Swapping side chains on a minibinder against a site-specific integrase

The target was a site-specific integrase from Lactococcus laudensis, possibly a single domain of it.

Target sequence: MYDWDEIVAEFNIEMQIKGFSEKTIQNYYYKLKKSKMFFESQGIKYIDTITKQDIKKYILFLREEGAQAIYIKGTSNNYQLIHLKMKLEKNTEN

Starting binder: NELAEALRIAERIWRSYKEREAAIEQIEDERERLRESRKNFRELLKSLAVASDEINEYVAREAAQ

Predicted structure:
């Protein structure tokens, strides 16, 4: 029966002992907190109760989150152009 | 297929975790079994953290095409 905070804290201490940079430790900590927040939102309090479906849901969440960020930040004009092109292709088929 | 790649990553992470769990269950010494079980959970969390970077890189590559 393993609490998320307990395992994350052990990971953080392990990285400090191994001499990881503070920035690297912060990056890992952020990613571990993200996974914790996601699984808690799914009703999972203890890491040892994680199922295969929980892992799949998390990976798909990361995929959608990453795709959404790229469309908003770096390719919004390209996204709009792709949408317009698809609409134009539909109209010409009619 | 981008969706297929993401699910393949999830399958790999789950399979590795369960394979280690099965090996750990064969350990007779209770103290060693508990130590390895906690280590397996840390490896699972590490895999999920690494997967975040892996997914972001893959998504960025697909968007660039």
């Amino acid at each position: 029966m393993y609490d998320w905070d307990e395992i994350v804290a052990e990971f953080n201490i392990e990285m400090q002992i191994k001499g990881f940079s503070e920035k690297t430790i912060q990056n890992y900590y952020y990613k571990l907190k993200k996974s914790k927040m996601f699984f808690e939102s799914q009703g999972i309090k203890y890491i040892d109760t994680i199922t295969k479906q929980d892992i799949k849901k998390y990976i798909l969440f990361l995929r959608e989150e990453g795709a959404q960020a790229i469309y908003i930040k770096g390719t919004s004009n390209n996204y709009q152009l792709i949408h317009l092109k698809m609409k134009l292709e539909k109209n010409t088929e009619n | 297929n981008e969706l297929a790649e993401a699910l393949r990553i999830a399958e790999r992470i789950w399979r590795s975790y369960k394979e280690r769990e099965a090996a750990i269950e064969q350990i007779e010494d209770e103290r060693e079994r508990l130590r390895e079980s906690r280590k397996n959970f840390r490896e699972l969390l590490k895999s999920l953290a690494v997967a975040s970077d892996e997914i972001n890189e893959y998504v960025a590559r697909e968007a660039a095409q």

All structures, and the effect of every swap, were computed predictions rather than measurements.

The first step was N1S/E2A, and following it the target was predicted to be bound better than by the starting design. Binder residue 1 made no lasting contact in either form. In helix 1, E2 had formed a salt bridge with target R63, which alanine only grazed, and binder A10 and S52 lost their packing on target I55 and L62, respectively. These losses do not explain the gain. Both swaps were kept in the baseline, the best design so far.

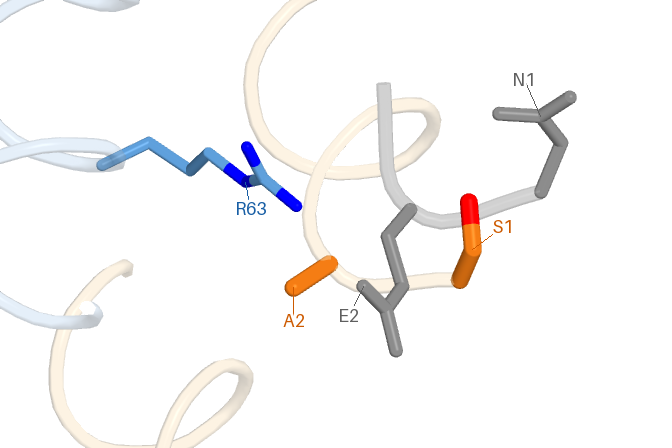
N1S/E2A near target R63, with old side chains in gray, new ones in orange and target residues in blue. In every panel, a dashed line is a polar contact in that particular model; the discussion ignores those that don't recur across predictions.

In the E5T/I55V/N56K variant, predicted recognition of the target was far poorer than in the baseline. Binder I55, in helix 2, had rested against target I59, L62 and R63, while N56 only brushed target G66 and E5 had no steady partner. The variant could not be placed reliably on the target. Shortening I55 may have loosened the packing, but no single swap could be blamed, and all were dropped.

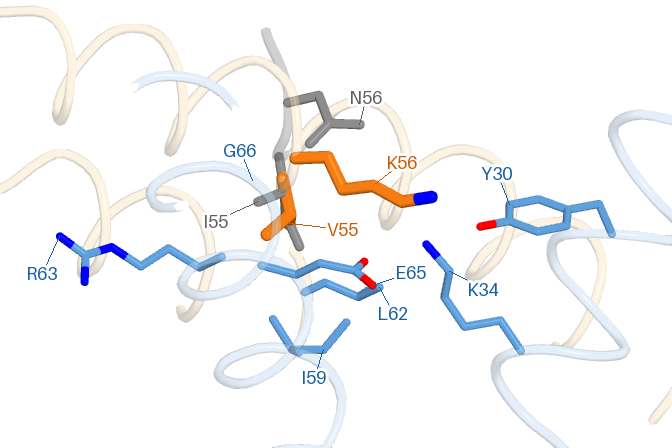
I55V/N56K laid onto the earlier pose, with target residues including I59, L62, R63 and G66.

Relative to the baseline, W14E was expected to bind far worse. The tryptophan, in binder helix 1, had covered target I50, T51, K52 and I55. Glutamate reached only K52, and binder E11 lost its salt bridge to that lysine. This lone swap suggested that the patch needs a broad nonpolar surface, which an acid cannot supply even beside a positive charge. W14 stayed.

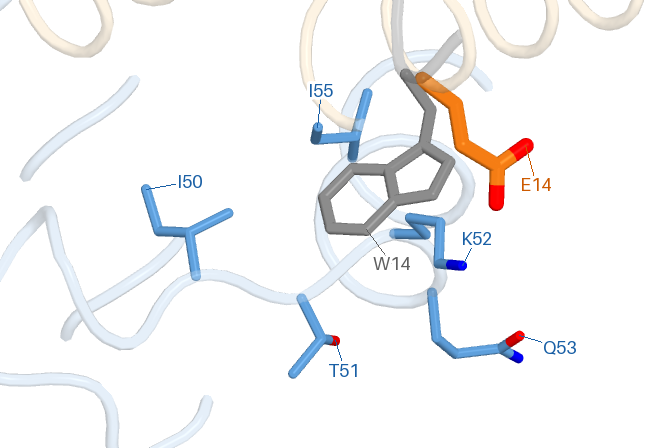
W14E beside target I50, T51, K52, Q53 and I55.

For F41L, the predicted binding outlook was positive. In binder helix 2, phenylalanine had touched target Y2, I47 and D48. Leucine held all of these and added target I7, while binder S52 regained target L62. The branched side chain probably fitted this largely hydrophobic spot better than a flat ring. F41L joined the baseline.

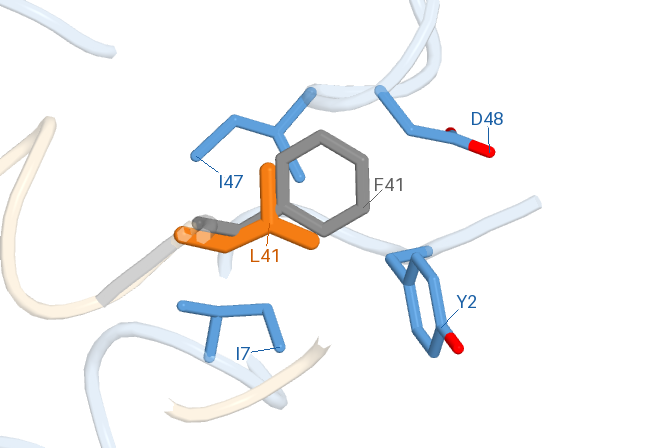
F41L among target Y2, I7, I47 and D48.

The L3E/L45N/I55Q variant was modelled as binding far less tightly than the baseline. Binder L45 had nestled against target W4, I7 and I47, binder I55 against I59, L62 and R63, and binder L3 against R63. With all of them polar, no dependable binding arrangement emerged. Burying polar groups against hydrocarbon is costly, a plausible cause, though each swap's share was unknown. None was kept.

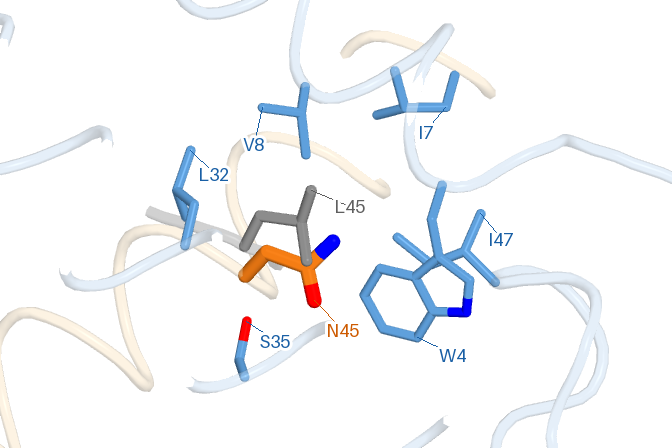
L45N laid onto the earlier pose, with target W4, I7, V8, L32, S35 and I47.

The L3Y/I55T swaps compromised predicted affinity. Binder residue 3 moved from target R63 to L60, and the smaller T55 held target L62 and R63 but let go of I59. Contacts shifted elsewhere too: binder I9 picked up target I59, while binder L48 lost target I55. The bulky tyrosine may have nudged helix 1, but the two effects could not be separated. The baseline stood.

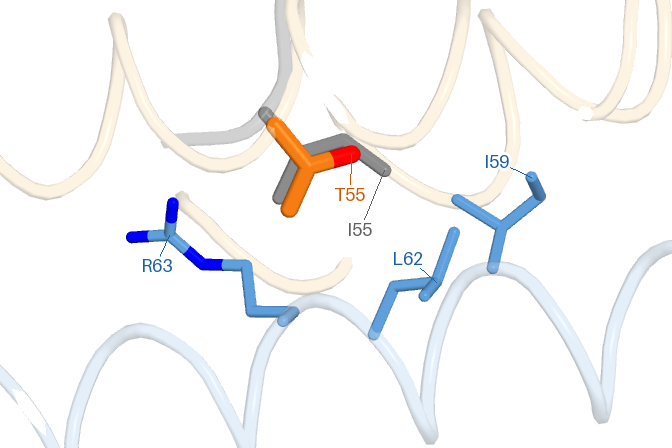
I55T beside target I59, L62 and R63.

Following R61E, the target was predicted to be bound about as well as by the baseline. Neither side chain at this position, late in binder helix 2, made steady contact, which probably explains why reversing the charge mattered little. Binder S52 slipped off target L62 at no evident cost. The swap was not adopted.

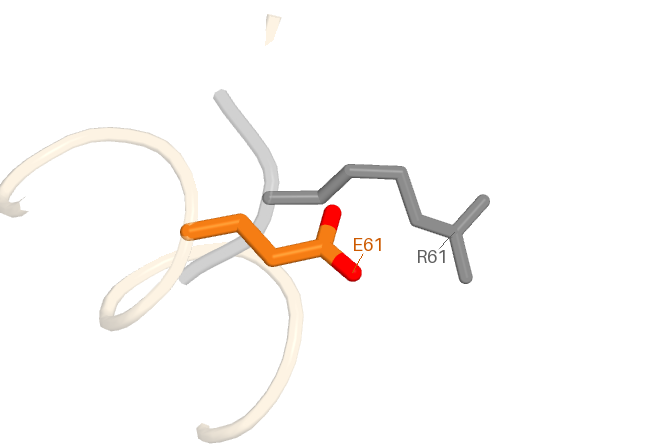
R61E, with no target residue close enough to be drawn.

In the L3S/E11A variant, computed recognition was far poorer than in the baseline. Both positions lay in binder helix 1, where L3 had leaned on target R63 and E11 had paired with target K52. The variant had no trustworthy placement. Removing a nonpolar contact and a salt bridge together may have left that helix poorly anchored, and both swaps were discarded.

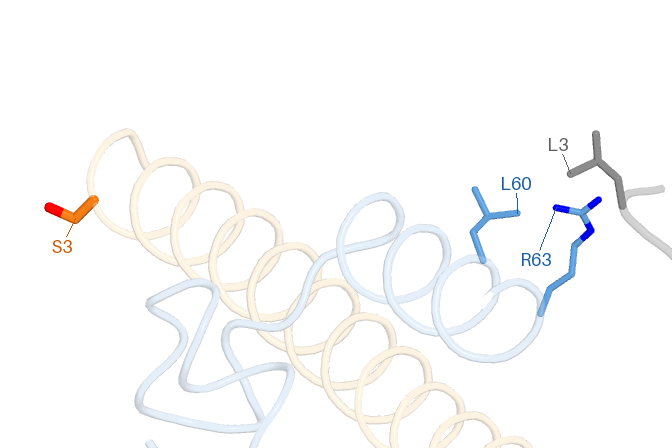
L3S laid onto the earlier pose, near target L60 and R63.

Relative to the baseline, I9F/E11N/V59Q was expected to bind far worse. Binder I9 had only skimmed target I59, E11 had supplied the salt bridge to target K52, and V59 had sat against target R63, A67 and I70. The new contacts were too uncertain to read. Losing the charge of E11 was again a suspect, but so were crowding by phenylalanine and a polar amide on a mostly nonpolar patch. The baseline was unchanged.

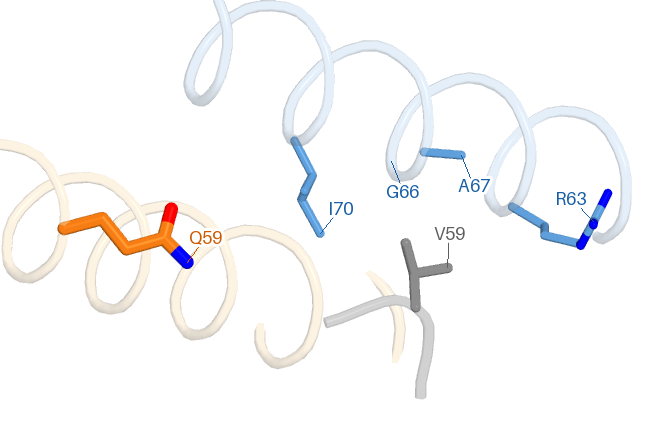
V59Q laid onto the earlier pose, near target R63, G66, A67 and I70.

For L48Y/A49I, the predicted outlook was strongly negative. Midway along binder helix 2, L48 had fitted against target F39, I55 and Y58, and A49 against target Y28 and K31. Both replacements were larger, and the variant found no convincing position on the target. This stretch probably had little spare room, although either swap might have been responsible. Neither was carried forward.

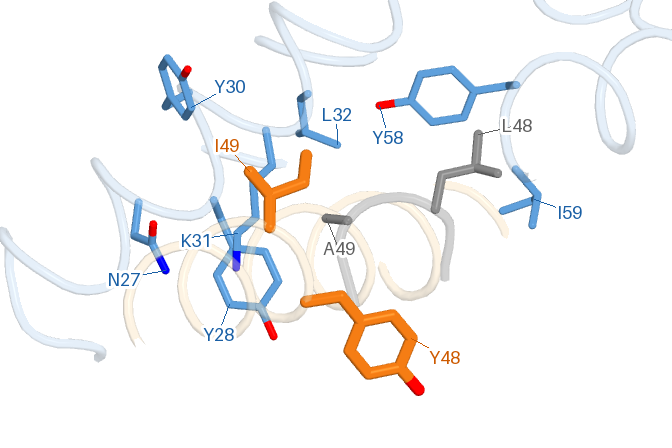
L48Y/A49I laid onto the earlier pose, with target residues including Y28, K31, L32 and Y58.

The L34G/L45F swaps lowered computed affinity. In binder helix 2, glycine gave up the faint contact of L34 with target Y2. F45 kept target I7 and I47 and reached S35, F39 and I50, but lost W4, while binder L41 came away from target I7. Touching more residues thus did not ensure a better design. The ring may have disturbed its neighbours, or glycine may have weakened the helix. Both leucines stayed.

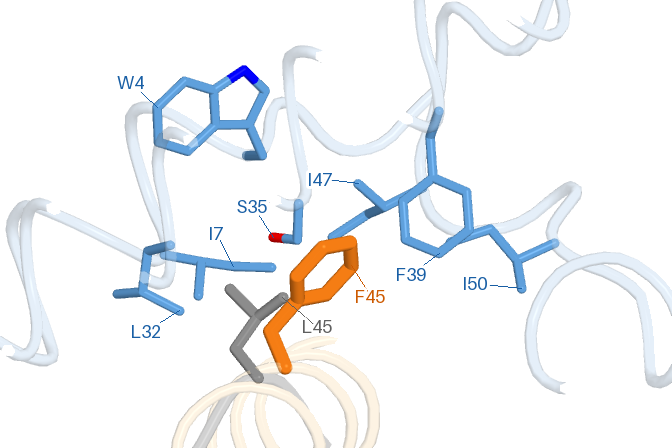
L45F among target W4, I7, L32, S35, F39, I47 and I50.

The A10E/E11S variant was modelled as binding far less tightly than the baseline. Binder A10 had tucked its methyl group against target K56 and I59, next to the salt bridge from binder E11 to target K52. No reliable complex was obtained. Glutamate may have been too large and polar for position 10. Every variant lacking E11 had now fared far worse, though that residue was never changed alone. The pair was dropped.

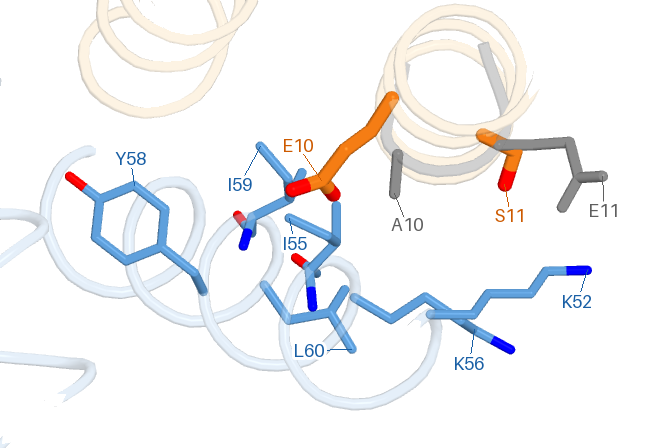
A10E/E11S laid onto the earlier pose, with target residues including K52, I55, K56 and I59.

Following L7E/S52V/I55T, the target was predicted to be bound better than by the baseline. In binder helix 1, L7 had touched target L60, whereas E7 formed salt bridges with target K52 and K56. In helix 2, V52 kept the serine's contact with target L62 and added K31, presumably along the lysine's hydrocarbon stem. T55 again held target L62 and R63 without I59. Binder E5 gained a salt bridge to target R63, though binder L3, A10 and W14 each lost some packing. Since I55T had also appeared in a poorer variant, E7 and V52 were the likelier contributors, but neither was tested alone. All three swaps entered the baseline.

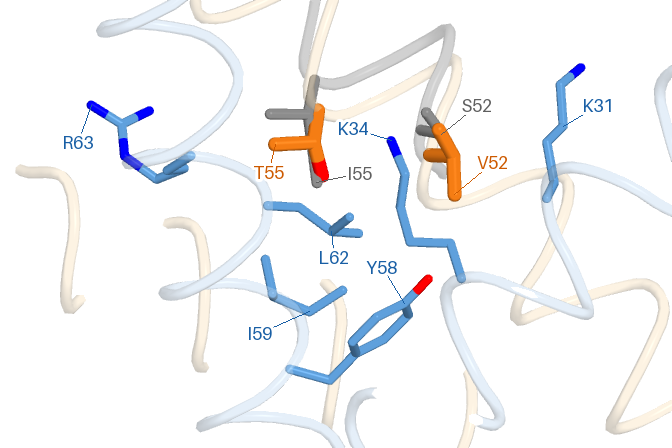
S52V/I55T with target K31, K34, Y58, I59, L62 and R63.

In the E7D/K46A variant, predicted recognition was about equal to that of the baseline. The shorter D7 still paired with target K52 and K56, and A46, in binder helix 2, still touched target F11. Some packing was lost elsewhere, but charge seemed to matter more than length at position 7, and the lysine at 46 appeared dispensable. The baseline was retained.

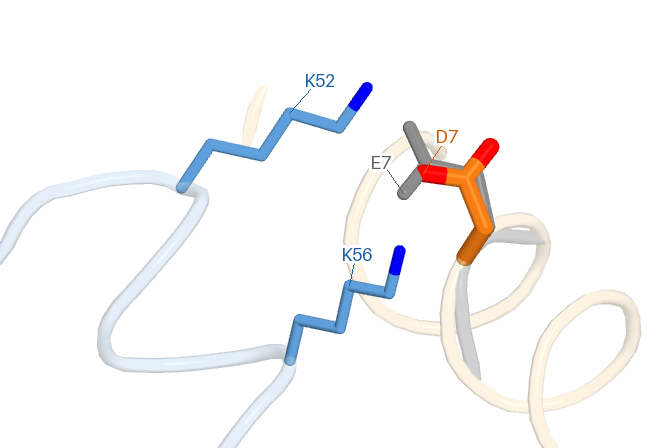
E7D beside target K52 and K56.

Relative to the baseline, E30P was expected to bind about the same. Neither residue had a steady partner on the target. Proline often breaks helices, but it was probably tolerated here because it sat near the start of binder helix 2, where its missing backbone hydrogen matters little. It was not kept.

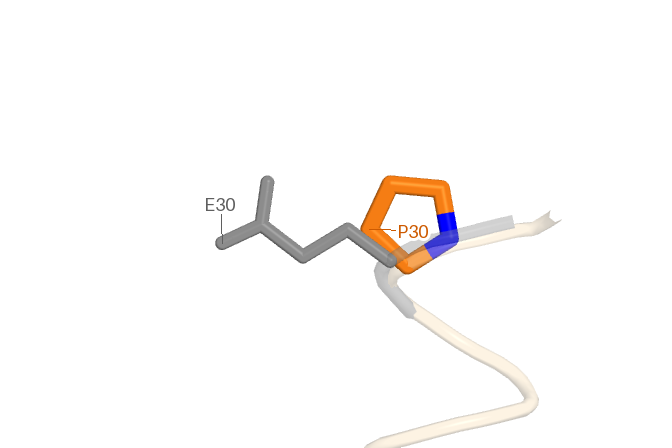
E30P, with no target residue near enough to be drawn.

For V50Q, the predicted binding outlook was neutral. In binder helix 2, valine had hardly reached target Y28, whereas glutamine hydrogen-bonded to it. Binder W14 also regained target I55, and binder L48 made a backbone hydrogen bond to target Y58. The new bonds may only have repaid the cost of displacing water. V50 stayed.

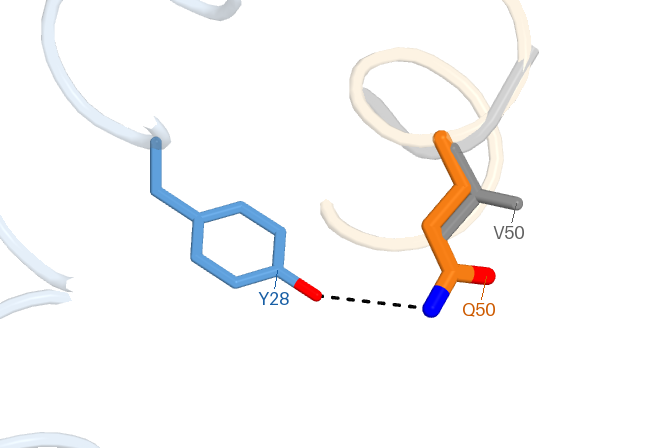
V50Q beside target Y28.

The best design overall therefore carried N1S/E2A/L7E/F41L/S52V/I55T. It was predicted to bind far better than the starting design, with a confidently modelled interface.

Final binder: SALAEAERIAERIWRSYKEREAAIEQIEDERERLRESRKNLRELLKSLAVAVDETNEYVAREAAQ

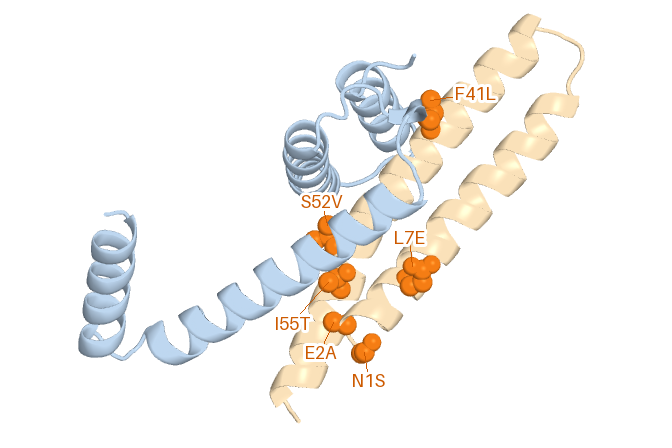
The whole final complex, with the target in pale blue, the binder in pale orange and side chains that differ from the start as orange spheres.

Against this target, the predictions favored a closely fitted nonpolar core bordered by complementary charges. The best-isolated preferences were tryptophan over glutamate at binder position 14, against target I50, T51 and K52, and leucine over phenylalanine at 41, against target Y2, I7 and I47. Combined swaps pointed less firmly to leucines at binder positions 45 and 48, small alanines at 10 and 49, and valines at 52 and 59, with threonine acceptable at 55.

Around that core, the favored design set acidic E7 and E11 by the target's K52/K56 patch, E5 and E62 by target R63, and D53 by target K31. Binder R38 and R42, never varied, faced the target's acidic E6, E10 and E14. The predictions argued against making the core polar, enlarging binder positions 45, 48 and 49, or replacing L3 or E11, although most of that evidence came from grouped swaps. Changes away from the interface, at binder positions 30 and 61, offered no predicted gain.